A tryptophan on one of the target's helices marks this binding site, among hydrophobic neighbors, aspartates and loops. The target is a winged helix-turn-helix transcriptional regulator from Alphaproteobacteria, possibly one domain of it, and the binder is a nanobody.

Target sequence: MTPKGVKAAEIASRIVAAVPDEKEFALLRKSWTVPILALTATPQRFSGIRSDLTTITDRALSASLVRLEEREWIKRDINMSERQPFPTYCAANTGIQINHAIDLRA

Starting nanobody: DVQLVESGGGVVQPGGSLRLSCVASGYTSGLAYTGWYRQAPGKEREKVAHIYRSGSTYYADSAKGRFTISRDESKNTVYLQMNSLRPEDTAAYYCRALDSGNPEFYWGQGTLVTVSS

Folding the sequences together gives this model.
Amino acid sequence: MTPKGVKAAEIASRIVAAVPDEKEFALLRKSWTVPILALTATPQRFSGIRSDLTTITDRALSASLVRLEEREWIKRDINMSERQPFPTYCAANTGIQINHAIDLRA
Amino acid sequence: DVQLVESGGGVVQPGGSLRLSCVASGYTSGLAYTGWYRQAPGKEREKVAHIYRSGSTYYADSAKGRFTISRDESKNTVYLQMNSLRPEDTAAYYCRALDSGNPEFYWGQGTLVTVSS
């Protein structure tokens, strides 16, 4: 029997014990939350996340990052190491715990 | 569906080296994420390293300085070069990936690494 892929929503159900709040579970279940958190263990630019998830639209990524930032699951910082500063996104707070749960439980 | 096949495990003495390979097939437009994980008997699985499609890498503290993750796009293969191996590195090592186009996560079957004298 060939192993099947695990959809983001199914992974969310598997780790819901780590995020018992109903509002947090609703966010966790959105289609892009788990993929985005998996890709932001280290600071990432919008364009990097966009290129890594080839089927996400700019609108969907932007909306997802806004929701995740509002819940403080992702922190947006300004990287000042280059001539033109640029924003980066990285899992934070509960988002770090979710990222670890994706690694361990999914 | 994506399939991940690990190889390169074996028995090695402390201080030795091994290179693990994870060959991927069946993905839609590439892998957004490929990671190496390990699980020792009686312990929880832990991440060892990962590489994003962009080339950005991450290493767990236990792997830093000793292990290197890399990718050969022409062979659809992600490697874990493990140097200065220690008995505590003994574990089953698993490849995991996230498909970029169809965002599903996949596991390989694992390859066993034993470090003993």

Every structure and every effect on binding here comes from computation, with nothing measured. Numbering runs sequentially along each chain, without an antibody scheme. Mutations are always in the binder, and each variant is compared with the baseline, the best design so far.

What does Gly101→Asp do in CDR3?

Result: It ranks about the same, so the baseline stays. Asp101 keeps the backbone hydrogen bond to the target's Thr55 and adds one to neighboring Thr54, while the binder's Ser29 loses its bond to Thr54. These changes may offset each other.

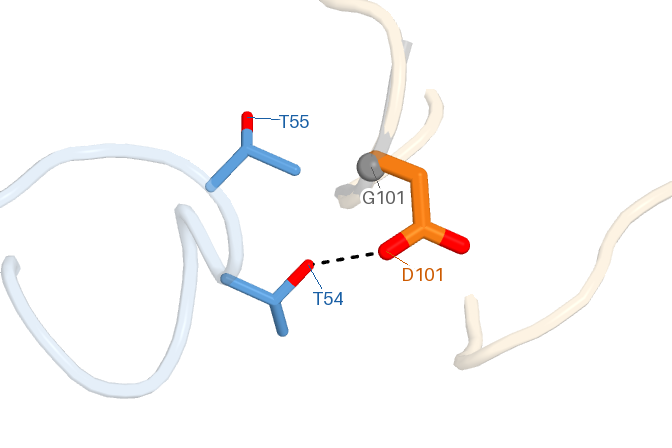
Gly101→Asp by target Thr54 and Thr55, with the old side chain gray, the new one orange and target residues blue. Dashes in these pictures mark polar contacts in a single prediction; some don't hold up in repeat predictions, and the text doesn't count them.

How does Tyr106→Gly, also in CDR3, fare?

Result: It is predicted to bind far more weakly and is dropped. Tyr106 rests against the target's Lys4 and Gly5, whereas the variant cannot be placed reliably. Glycine probably removes useful packing and loosens the loop.

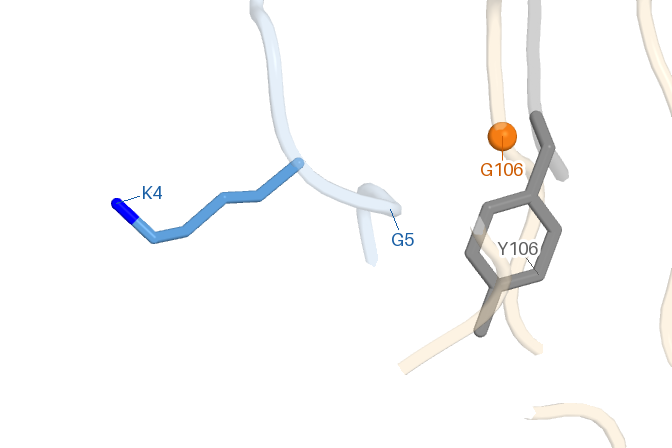
Tyr106→Gly by target Lys4 and Gly5.

What follows from Pro103→Trp in CDR3?

Result: The variant ranks far worse and is discarded. Pro103 lies against the target's Trp32 and Pro35. With tryptophan, no convincing binding geometry emerges, suggesting that its broad, rigid rings do not fit here.

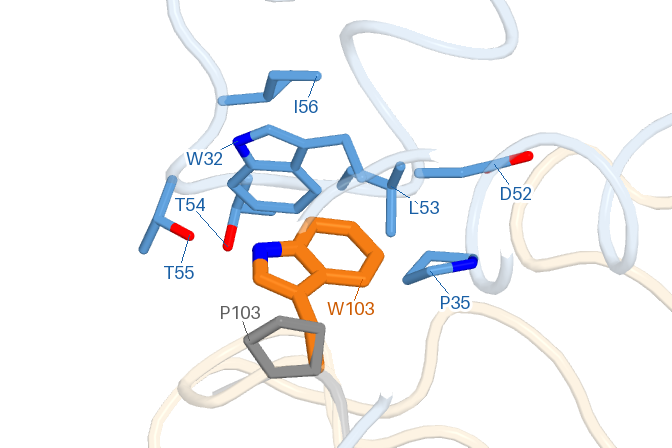
Pro103→Trp, overlaid on the earlier design's pose, by target Trp32, Pro35 and Asp52 through Ile56.

What about Arg96→Leu at the base of CDR3?

Result: This is predicted to be harmful, and arginine stays. Arg96 touches the target's Ile102 and hydrogen-bonds to its backbone. Leucine's side chain cannot donate such a bond, which may be why the variant's placement becomes uncertain.

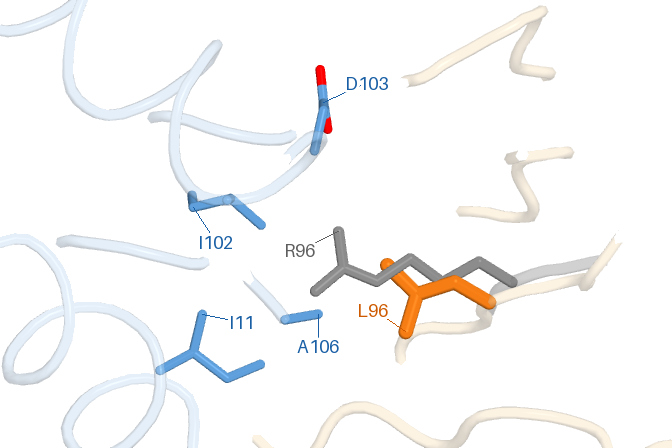
Arg96→Leu by target Ile11, Ile102, Asp103 and Ala106.

How does Pro103→Lys in CDR3 compare?

Result: It is predicted to bind more tightly and becomes the baseline. Lys103 keeps the packing on the target's Trp32 and Pro35, reaches Ser31, and forms a backbone-to-backbone hydrogen bond with Ala8. Unlike proline, it has a backbone NH to donate. So does tryptophan, so lysine's slender, flexible side chain probably matters too.

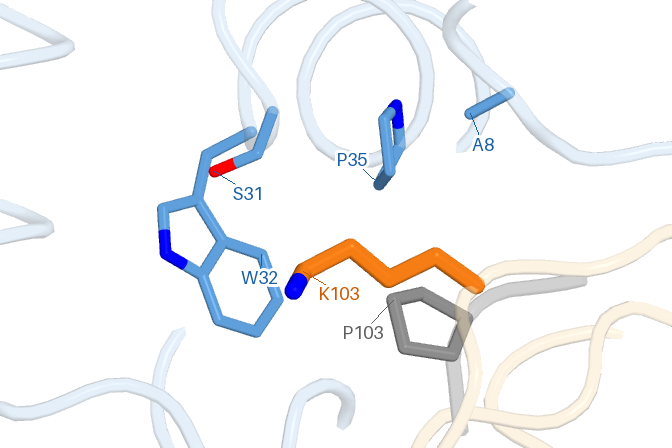
Pro103→Lys by target Ala8, Ser31, Trp32 and Pro35.

What happens with Tyr33→Ser in CDR1?

Result: Predicted binding is much worse, so tyrosine remains. Tyr33 only grazes the target's Ala38, Leu39 and Asp103, and serine just brushes Leu39. The binder's Tyr52 also loses its hydrogen bonds to the target backbone. Bulk at position 33 may support the surrounding interface.

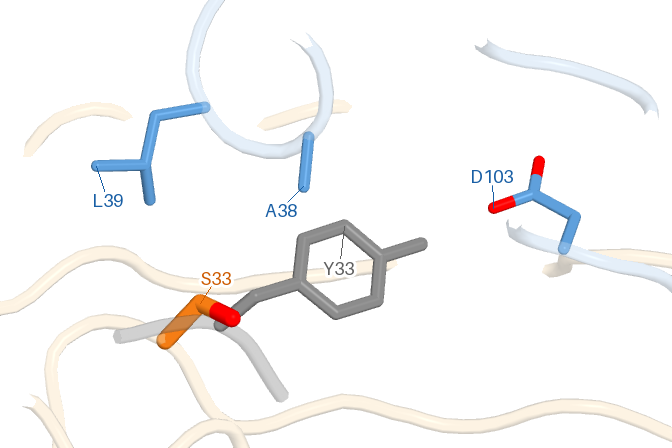
Tyr33→Ser by target Ala38, Leu39 and Asp103.

What does Glu104→Arg do in CDR3?

Result: The ranking hardly moves, and the baseline stands. Both residues lie along the target's Gly5, Val6 and Lys7. Arginine trades a salt bridge with Lys7 for a nearby like charge, but hydrogen-bonds to the Gly5 backbone. Either that compensates or the salt bridge contributes little.

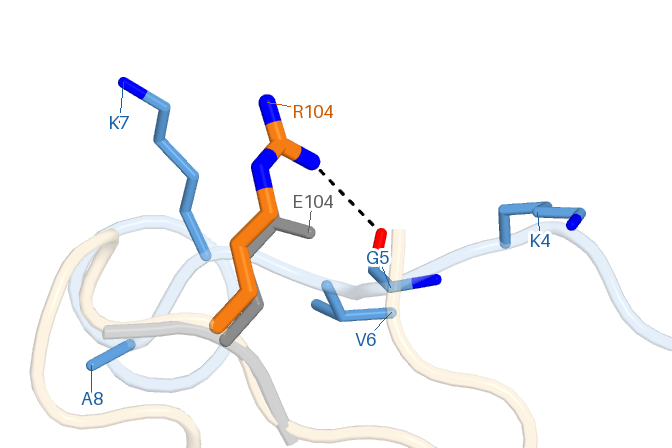
Glu104→Arg by target Lys4 through Ala8.

How does Tyr52→Lys + Lys103→Trp, spanning CDR2 and CDR3, fare?

Result: The pair ranks far worse and is rejected. In the baseline, Tyr52 bonds to the target backbone around Leu39, and Lys103 to that of Ala8. The variant has no dependable pose. Tryptophan at 103 has already fared badly alone, so Lys52 cannot be judged separately.

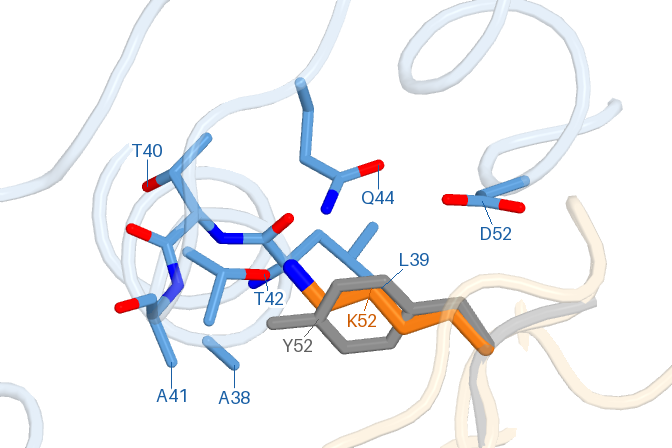
Tyr52→Lys, overlaid on the earlier design's pose, by target Ala38 through Thr42, Gln44 and Asp52.

What about Tyr52→Thr in CDR2?

Result: It is predicted to bind better and is carried forward. Tyr52 hydrogen-bonds to the backbone of the target's Ala38, Leu39 and Ala41 and packs against Leu39 and Gln44. Threonine keeps only the Leu39 packing. The contacts do not explain the gain, but those hydrogen bonds appear dispensable.

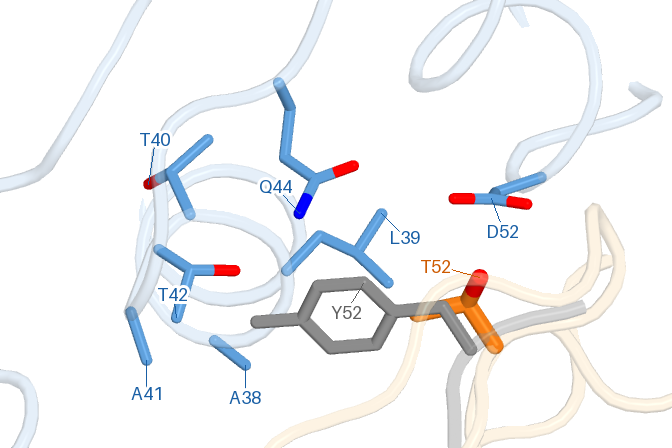
Tyr52→Thr by target Ala38 through Thr42, Gln44 and Asp52.

What follows from Tyr33→Leu in CDR1?

Result: The mutation is predicted to be helpful and joins the baseline. Where tyrosine made glancing contact, leucine settles against the target's Ala38 and Leu39. This nonpolar patch seems to suit a branched hydrophobic side chain, which reaches farther than serine and fits more snugly than tyrosine.

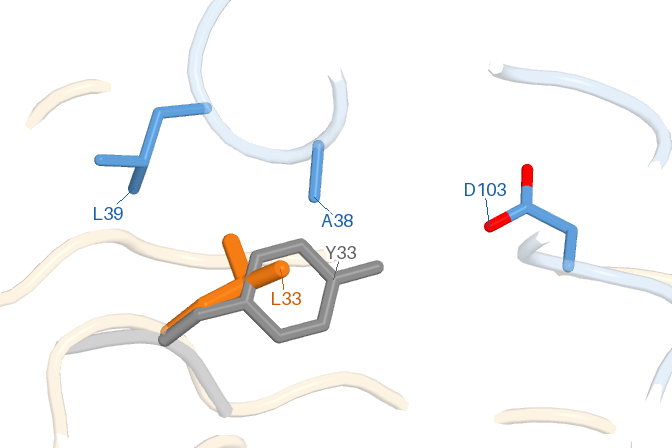
Tyr33→Leu by target Ala38, Leu39 and Asp103.

How does Ser100→Ala + Gly101→Asn in CDR3 compare?

Result: Together they rank better, and both are kept. Ala100 gives up serine's hydrogen bond to the target's Thr54 but retains the Leu53 packing and the backbone bond to Thr55. Asn101 only skims Thr54 and Thr55. Farther along, the binder's Phe105 and Trp107 gain contacts with the target's Ala106, so the loop may sit more favorably. Neither mutation can be credited alone.

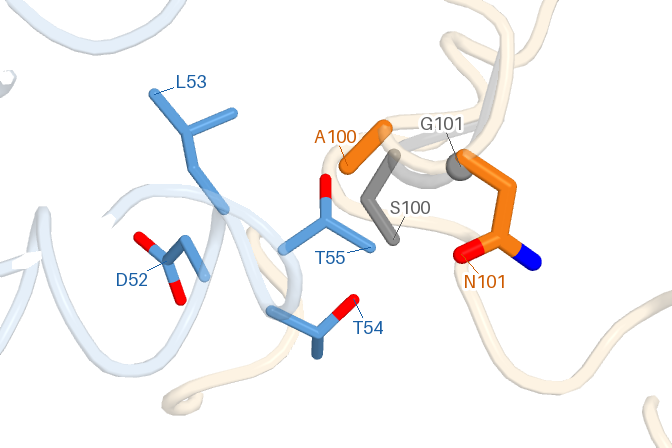
Ser100→Ala + Gly101→Asn by target Asp52 through Thr55.

What happens with Ser54→Asp in CDR2?

Result: Weaker binding is predicted, so serine stays. Ser54 hydrogen-bonds to the target's Asp52 through both backbone and side chain. Aspartate keeps only the backbone bond and brings negative charges together, a likely source of repulsion.

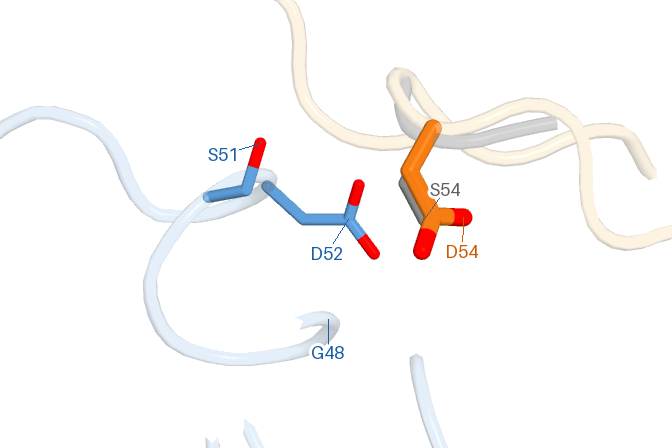
Ser54→Asp by target Gly48, Ser51 and Asp52.

What does Tyr58→Phe do in CDR2?

Result: It is predicted to be harmless but is not adopted. Tyrosine touches the target's Ala41 and Thr42, phenylalanine only Ala41. The hydroxyl and the Thr42 contact apparently add little.

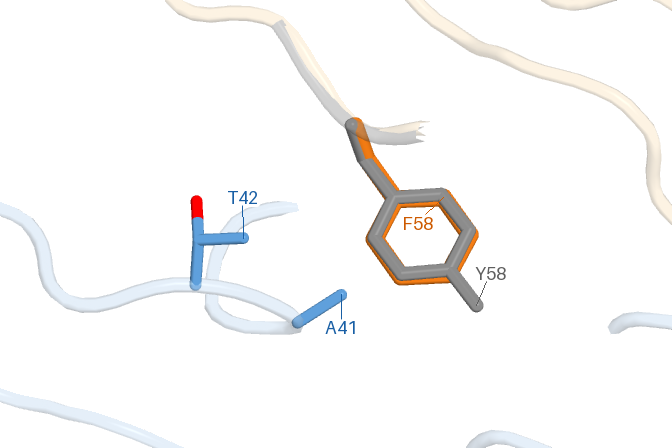
Tyr58→Phe by target Ala41 and Thr42.

How does Arg96→Tyr in CDR3 fare?

Result: It ranks worse and is set aside. In this baseline, Arg96 bonds to the backbone of the target's Ile102, forms a salt bridge with Asp103 and touches Ala106. Tyrosine makes no lasting contact, and the binder's framework residues Tyr37 and Lys47 lose their bonds to Asp103. As with leucine, losing a long, positive hydrogen-bond donor seems costly.

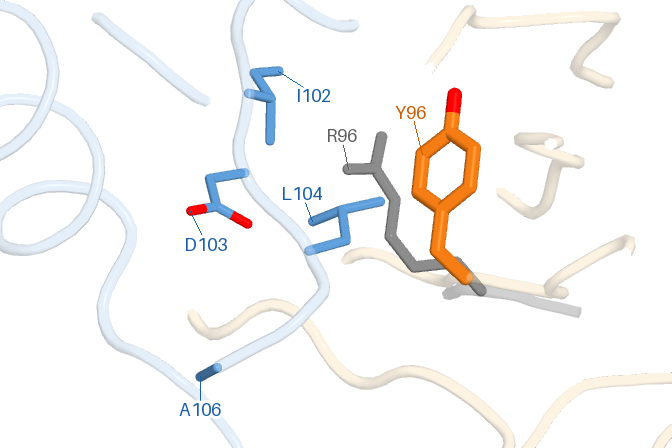
Arg96→Tyr by target Ile102, Asp103, Leu104 and Ala106.

What about Glu104→Ala in CDR3?

Result: Predicted binding is essentially unchanged, and glutamate stays. Alanine still touches the target's Lys7 but loses the salt bridge and the packing on Gly5 and Val6. Taken with the arginine variant, this suggests that the side chain here matters little.

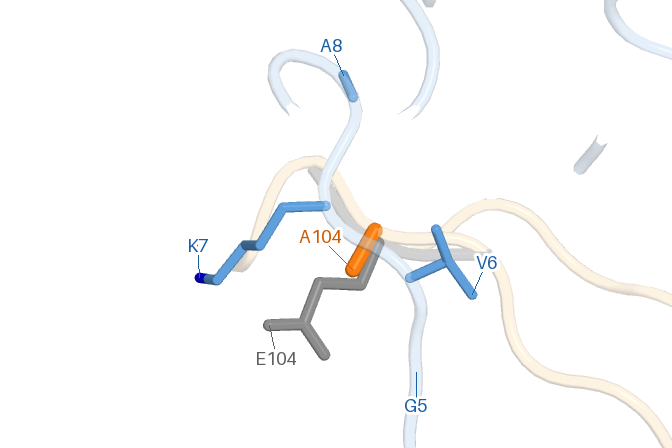
Glu104→Ala by target Gly5 through Ala8.

What follows from Arg96→Lys in CDR3?

Result: It ranks level with the baseline, which is retained. Lysine loses the salt bridge to the target's Asp103 but preserves the Ile102 backbone bond and the Ala106 packing. A flexible, positive donor that reaches Ile102 therefore seems more important than that salt bridge.

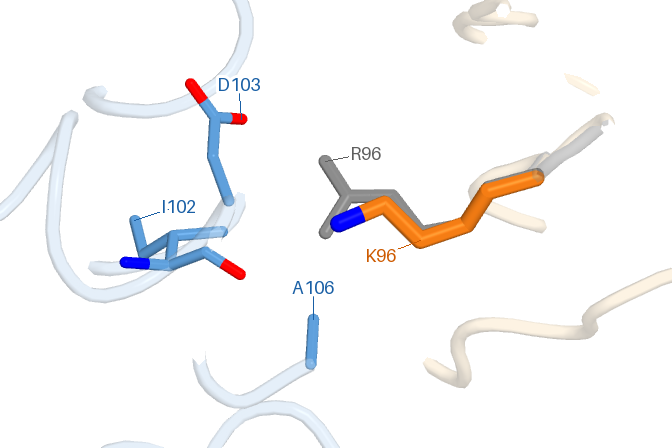
Arg96→Lys by target Ile102, Asp103 and Ala106.

The best design overall carries Tyr33→Leu + Tyr52→Thr + Ser100→Ala + Gly101→Asn + Pro103→Lys. It is predicted to bind far better than the starting nanobody, with a confidently modelled interface.

Final nanobody: DVQLVESGGGVVQPGGSLRLSCVASGYTSGLALTGWYRQAPGKEREKVAHITRSGSTYYADSAKGRFTISRDESKNTVYLQMNSLRPEDTAAYYCRALDANNKEFYWGQGTLVTVSS

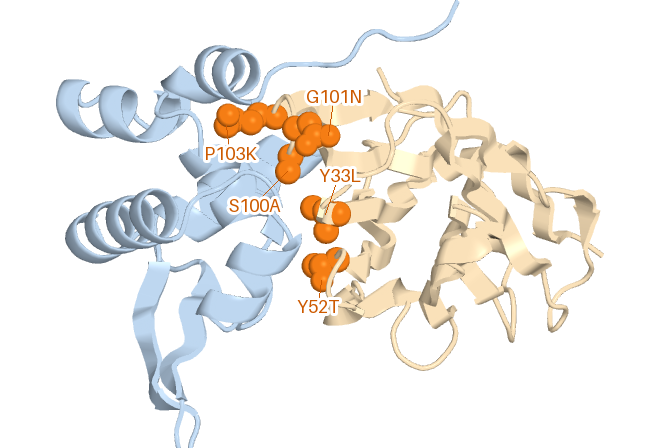
The final complex, with the target pale blue, the binder pale orange and side chains that differ from the start as orange spheres.

For this target, the predictions favor a CDR3 with slender lysine at 103 beside the target's Trp32, arginine or lysine at 96 reaching the target's Ile102 backbone, and Tyr106 retained. The binder's Ala100 and Asn101 are favored as a pair. Its Phe105, never varied, covers the target's hydrophobic Ile11, Val34 and Ile102, while framework Tyr37 and Lys47 engage the target's Asp103.

In the other loops, the predictions favor hydrophobic leucine at 33 and compact threonine at 52 against the target's Leu39, with a neutral donor such as serine at 54 facing the target's Asp52. Binder position 104 tolerates varied side chains, and 58 accepts either aromatic tried. The choices predicted to weaken binding, and so to avoid, are tryptophan at 103, glycine at 106, serine at 33, leucine or tyrosine at 96, and a negative charge at 54.